Minibinder edits against a Streptomyces DUF3558 domain-containing protein

Target, a DUF3558 domain-containing protein from Streptomyces: MAVPAKVCDGSLAGNLVSPLPGDHGTAYSEEAQGFTGESTTGFCSVRGGGLTVRISYRLWSGDFYKDEAIEELITADGRQALKVGTAKGYASDTSGALFVPCPKNDDLESKVQVQAEYLKHDDAKDNGTEGFRDLTAATARYVAQDLLGCEGAESLSEPNP

Starting binder: SDYTEEELIDKYTKEALEMIKGQNLKDWFAYYKVEYDGEDYILNLFFVKEDGEWKLSSASLEQ

Nothing here is measured: all structures and effects on binding are model predictions.

Mutant 1. K26H, in a binder loop, and K33E, in its first strand, leave predicted affinity about level with the starting design, which remains the parent. His26 replaces a contact with the target's Ser39 by a hydrogen bond to its Asn105. Glu33 gives up the lysine's hold on the target's Leu119 and Tyr118 backbone. Gains around the loop may offset that loss.

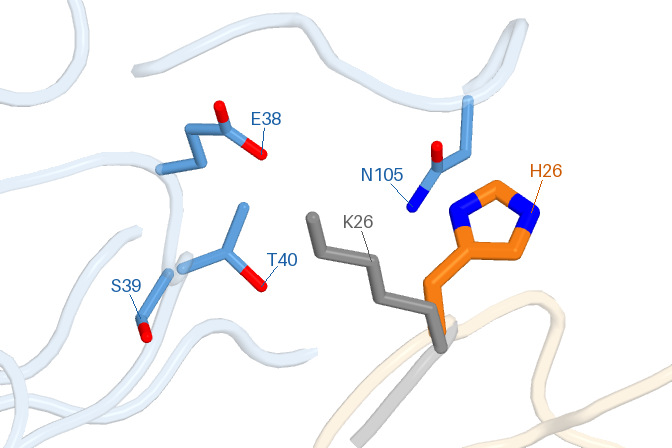
K26H near target Glu38, Ser39, Thr40 and Asn105, with the old side chain gray, the new one orange and target residues blue. Dashes in these pictures mark polar contacts in a single prediction; a bond that most other predictions lack is treated as absent in the text.

Mutant 2. F46L and E62R, in the second and third strands, make a far poorer predicted binder, and are dropped. The complex cannot be modelled reliably. In the parent, Phe46 rests against the target's Gln33, and Glu62 forms salt bridges with its Arg47 and Arg54. An arginine facing those positive charges would plausibly be repelled, though Leu46 may also contribute.

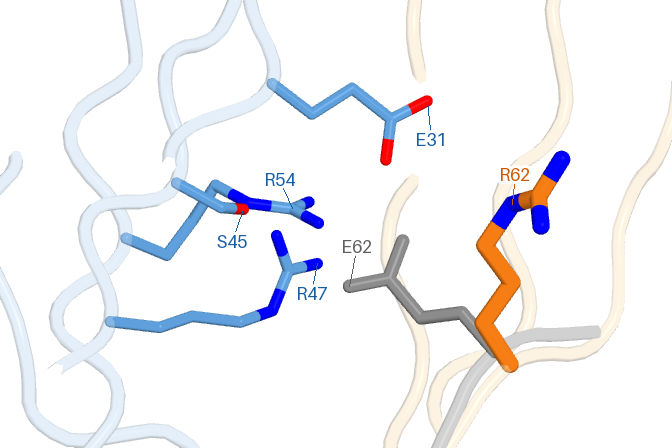
E62R laid onto the parent's pose, with target Glu31, Ser45, Arg47 and Arg54.

Mutant 3. L25A, in the loop, and F46Y are predicted to strengthen binding greatly, and this mutant becomes the parent. Leu25 lay against the target's Leu59, which Ala25 only grazes, while the ring at binder position 46 moves its contact from Gln33 to Thr41. The binder's Trp28 now reaches Leu59 and its Phe29 reaches Arg54. A smaller loop residue may let the first strand settle closer, but neither edit is tested alone.

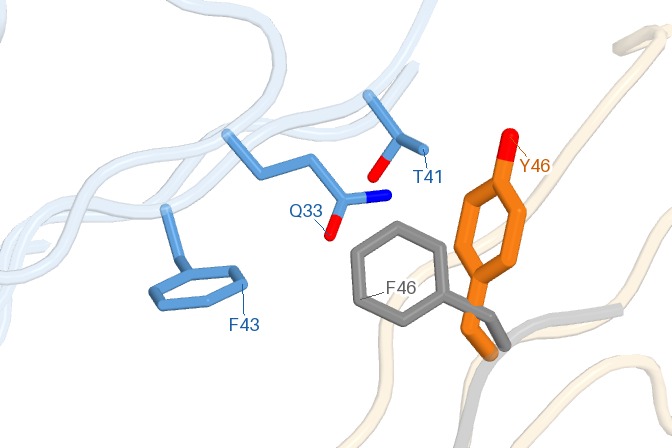
F46Y with target Gln33, Thr41 and Phe43.

Mutant 4. With N24S in the loop and W28V in the first strand, predicted affinity is much lower, and the parent stands. No dependable arrangement of the chains emerges. The parent's Asn24 hydrogen-bonds to the target's Ser61 and Asp107, and its Trp28 spreads across Arg58, Leu59 and Trp60. Valine is probably too small to cover that surface.

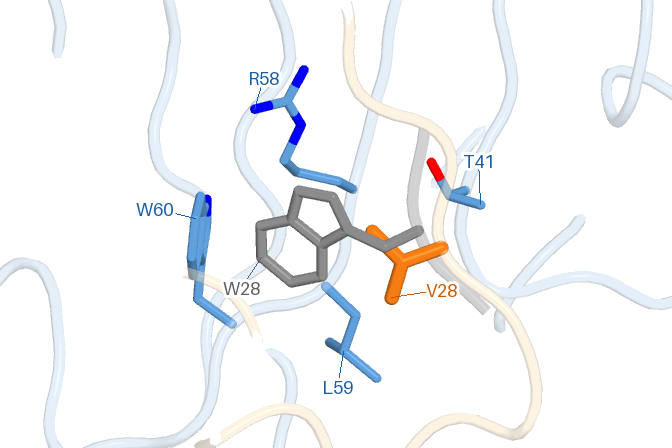
W28V with target Thr41, Arg58, Leu59 and Trp60.

Mutant 5. F29W and Y31A, both in the first strand, are predicted to destabilize the complex severely and are discarded. Trp29 keeps most of the phenylalanine's contacts but loses the target's Arg54. Tyr31 lay against the target's Arg54, Glu117 and Leu119 and hydrogen-bonded to Glu117, whereas alanine hardly reaches the surface. Removing that ring and hydroxyl seems the likelier cause.

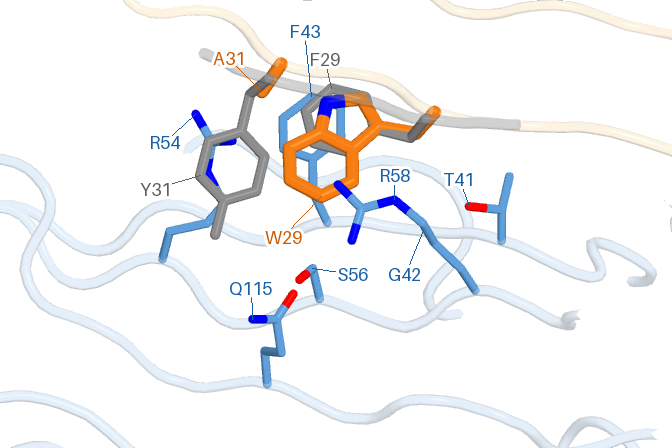
F29W and Y31A with target Thr41, Phe43, Arg54, Arg58 and neighbors.

Mutant 6. F29L and its strand neighbor A30E give a better predicted binder, which takes over as parent. Leu29 nestles against the target's Gln33, Thr41, Gly42 and Phe43. It keeps the backbone hydrogen bond to Thr41, though not the one to Arg58 or the contact with Arg54. Ala30 had no lasting partner, but Glu30 forms a salt bridge with the target's Arg58. Either the leucine's fit or the new charge pair could account for the gain.

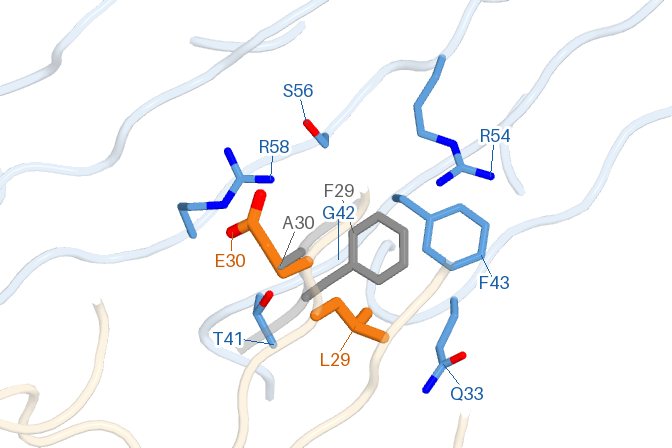
F29L and A30E with target Gln33, Thr41, Phe43, Arg58 and neighbors.

Mutant 7. On making E30A and K33Y, the modelled interface deteriorates sharply, so neither is kept. Ala30 forfeits the salt bridge to the target's Arg58. In this parent, Lys33 pairs with the target's Glu117, hydrogen-bonds to the Tyr118 backbone and lies along Leu119; tyrosine manages only a hydrogen bond to Glu117. Losing charge pairs at both positions probably adds up.

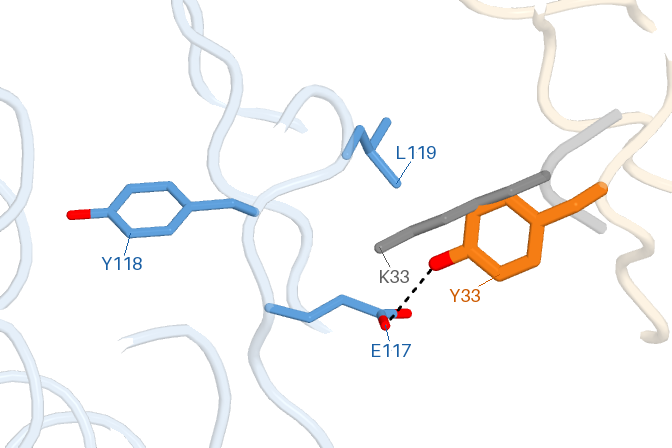
K33Y with target Glu117, Tyr118 and Leu119.

Mutant 8. M19F, in the helix, and E62K are predicted to weaken binding greatly, and the parent is retained. Phe19 touches the target's Trp60 as methionine did. Lys62 forms a salt bridge with the target's Glu31, an uncomfortable neighbor for the original glutamate, but abandons Arg47 and Arg54. The arginines appear to be the more valuable partners, although Phe19 may share the blame.

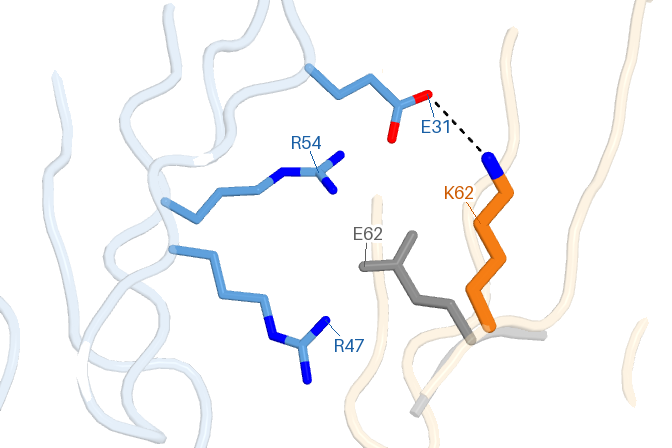
E62K with target Glu31, Arg47 and Arg54.

Mutant 9. Y31M with Q63F, at the binder's C-terminus, yields much lower predicted affinity and is set aside. Position 63 only brushes the target's Lys120 either way. Met31 still meets the target's Arg54 and Leu119 but loses Glu117, hydrogen bond included. This suggests that hydrophobic bulk alone cannot replace the tyrosine.

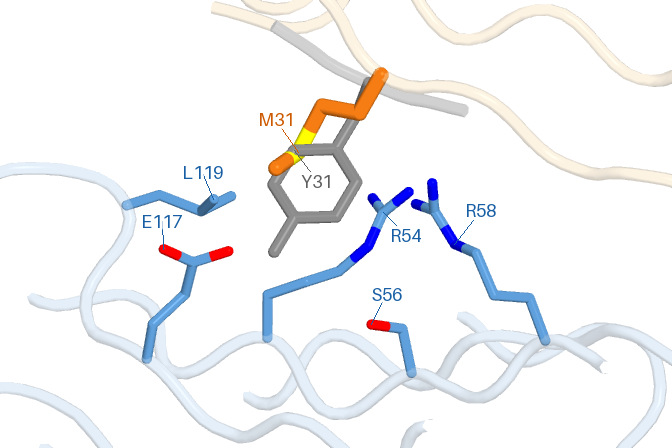
Y31M with target Arg54, Glu117, Leu119 and neighbors.

Mutant 10. W28F and E30G make a much poorer predicted binder, leaving the parent in place. Phe28 holds the target's Arg58 and Trp60 but no longer reaches Leu59. Gly30 cannot pair with Arg58, and glycine's flexibility also tends to loosen a strand. Both edits plausibly weaken the grip on the same target segment.

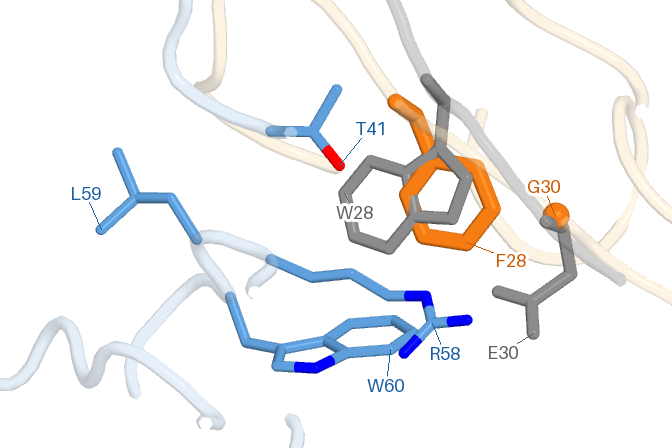
W28F and E30G with target Thr41, Arg58, Leu59 and Trp60.

Mutant 11. W28F, now with E30D, is predicted to destabilize the complex heavily and is not carried forward. Asp30 preserves the salt bridge with the target's Arg58, while Phe28 again misses Leu59. Since keeping the charge brings no rescue, suspicion falls on the smaller ring, though aspartate is also less suited to strands than glutamate.

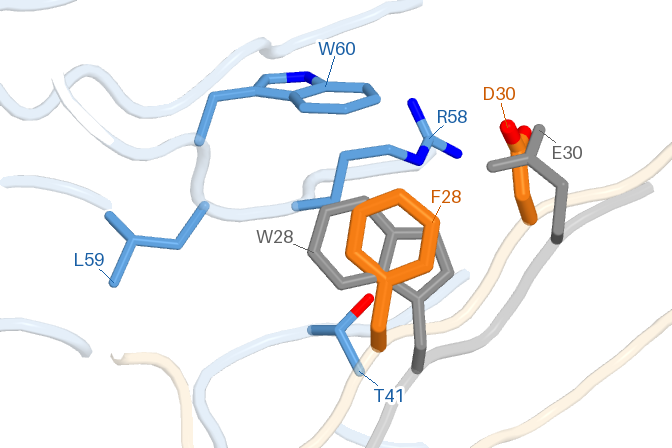
W28F and E30D with target Thr41, Arg58, Leu59 and Trp60.

Mutant 12. Q23R, in the loop, and E62Q are predicted to weaken binding drastically, and both are rejected. The binder's placement is too uncertain to read contacts from. The parent's Gln23 leans on the target's Trp60 and hydrogen-bonds to the side chain and backbone of Ser61, a fit that the longer arginine may spoil. Gln62 has glutamate's shape without the charge that attracts the target's Arg47 and Arg54.

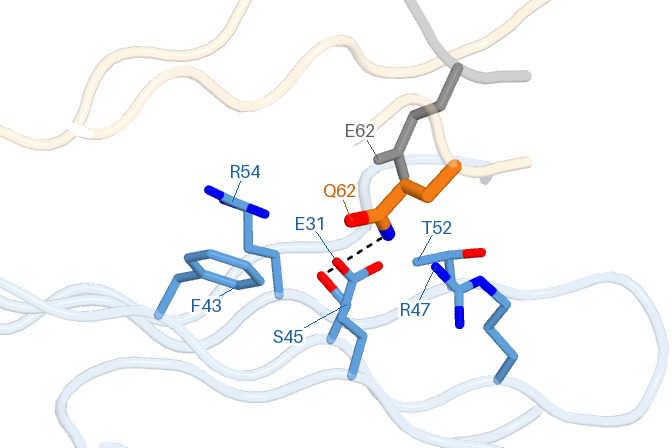
E62Q with target Glu31, Arg47, Arg54 and neighbors.

Mutant 13. With D10E in the helix and L29Y, predicted affinity is essentially unchanged, and the parent stays. Binder position 10 has no persistent target contact in either form. Tyr29 keeps the target's Phe43 and the backbone bond to Thr41, and trades Gln33 and Gly42 for contact and a hydrogen bond with Arg54. The exchange looks roughly even, so this position seems to accept either a branched or an aromatic side chain.

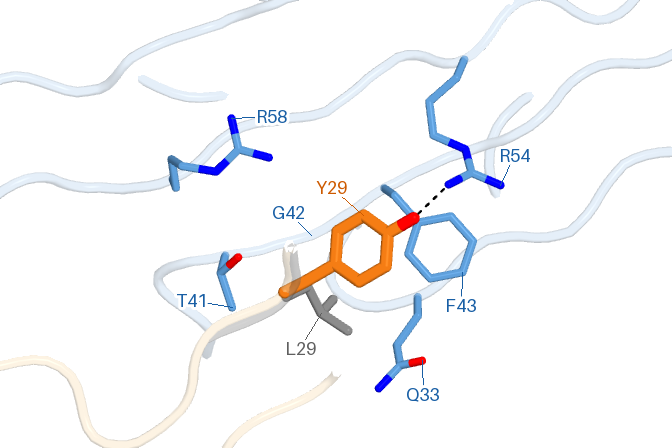
L29Y with target Gln33, Thr41, Phe43, Arg54 and neighbors.

Mutant 14. K33L and E62D produce a far poorer predicted binder and are abandoned. Leu33 loses the target's Glu117 and Tyr118 and only skims Leu119. Asp62 remains near the like-charged Glu31 of the target, yet forms no salt bridge with Arg47 or Arg54. Being a carbon shorter, it apparently keeps glutamate's liability without its reach.

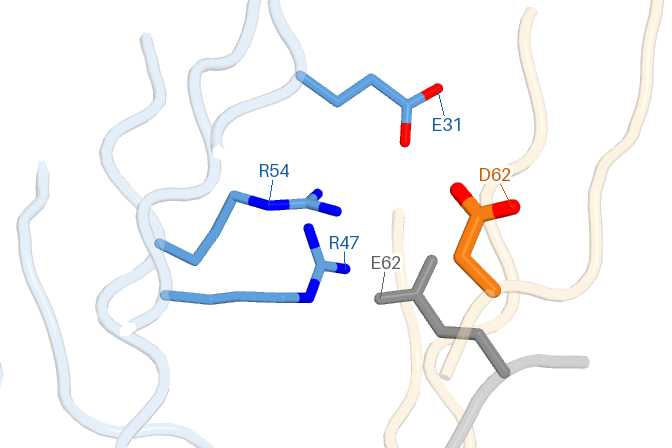
E62D with target Glu31, Arg47 and Arg54.

Mutant 15. Under M19F and Y46L, the modelled interface deteriorates greatly, and the parent holds. Phe19 still meets the target's Trp60, and Leu46, like Tyr46 in this parent, scarcely contacts its Gln33. The contacts do not explain the drop.

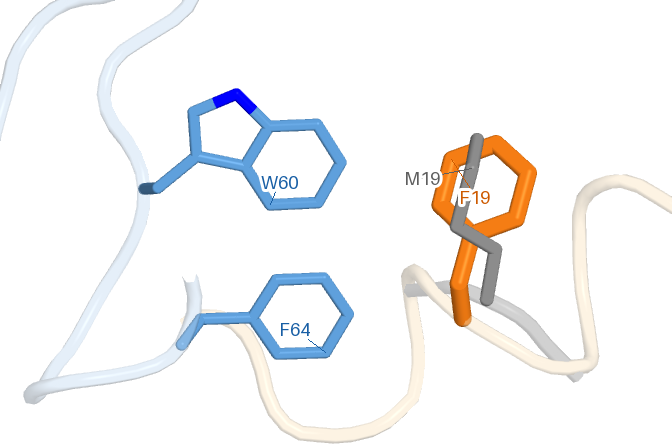
M19F with target Trp60 and Phe64.

Mutant 16. A25N and Y31I are predicted to weaken binding substantially, so neither is adopted. Where alanine made little contact, Asn25 hydrogen-bonds to the target's Thr40 and Leu59 backbone, though the binder's Trp28 loses Leu59. Ile31 retains only the target's Arg54. As with alanine and methionine here, the hydrogen bond to Glu117 disappears, and the new loop bonds seem unable to compensate.

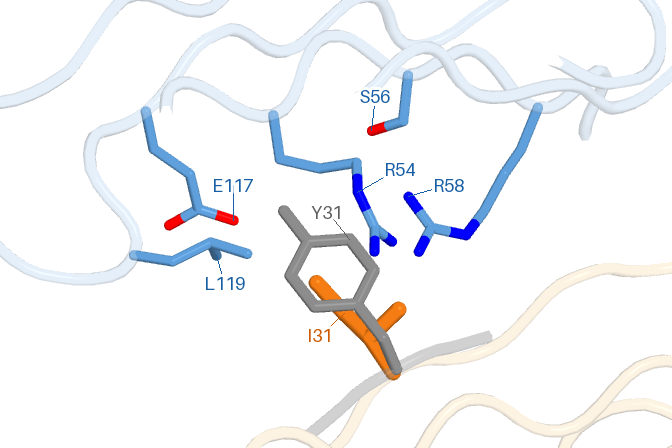
Y31I with target Arg54, Glu117, Leu119 and neighbors.

Mutant 17. N24G and E62W bring far lower predicted affinity, and the parent is unchanged. Gly24 leaves the target's Ser61 for a backbone hydrogen bond to Asn105. Trp62 lies across the target's Ser45, Arg47 and Thr52 and hydrogen-bonds to Glu31, but the salt bridges are gone. Added surface probably cannot substitute for charge here, though the altered loop may also matter.

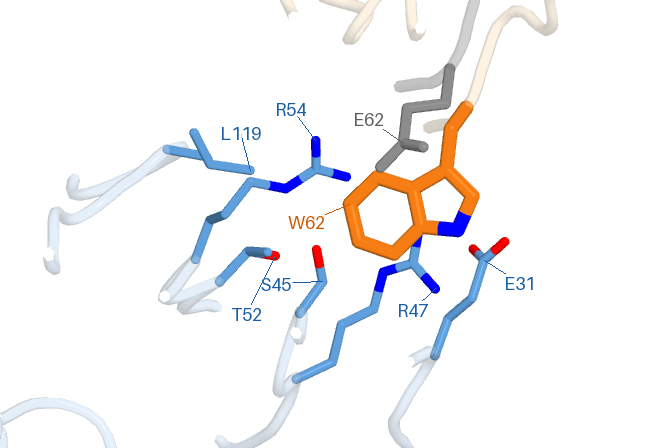
E62W with target Glu31, Ser45, Arg47, Thr52, Arg54 and Leu119.

Mutant 18. I42F and Y46N, both in the second strand, are predicted to stabilize the complex and are kept. Ile42 touched the target's Leu119; Phe42 keeps that contact and extends to Arg54, whose flat guanidinium group can suit an aromatic ring. Asn46 stays as marginal to the target's Gln33 as tyrosine was. Elsewhere, the binder's Trp28 exchanges Leu59 for Thr41, and its Tyr31 loses Leu119. The contacts point to Phe42, without separating the two edits.

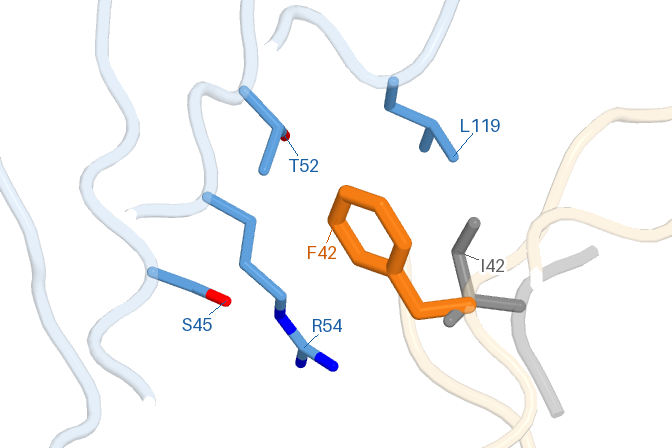
I42F with target Ser45, Thr52, Arg54 and Leu119.

Mutant 18 is the best design overall, a far better predicted binder than the start, with a confidently modelled interface. It carries L25A, F29L, A30E, I42F and F46N.

Final binder: SDYTEEELIDKYTKEALEMIKGQNAKDWLEYYKVEYDGEDYFLNLNFVKEDGEWKLSSASLEQ

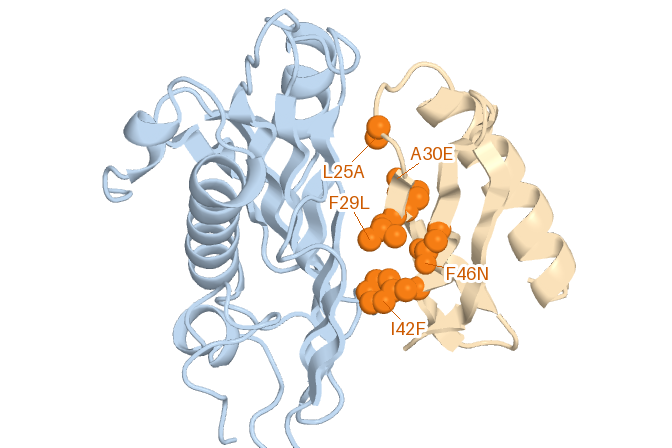
The final complex, with the target pale blue, the binder pale orange and side chains that differ from the start as orange spheres.

The predictions favor a binder that meets this target's exposed strands with aromatic rings and well-placed charges, although every edit was paired, so single-position preferences are inferences. The first strand carries much of the interface: Trp28 against the target's Arg58 and Trp60, leucine or tyrosine at 29 over Phe43, Glu30 paired with Arg58, and Tyr31 and Lys33 engaging Glu117. Beyond it, the predictions favor Phe42 against the target's Arg54 and Leu119, and a full-length glutamate at 62 for Arg47 and Arg54, despite nearby Glu31. Met19, Gln23 and Asn24 cover the target's Trp60 and Ser61, with a small residue at 25, while position 46 needs no ring.

The predictions argue against shrinking Trp28, removing the ring and hydroxyl of Tyr31, and shortening, neutralizing or reversing the charged side chain at 62. Mutants with Phe19, Leu46 or an uncharged residue at 33 also fare poorly in the models, as do those that undo the charge pair between the binder's Glu30 and the target's Arg58.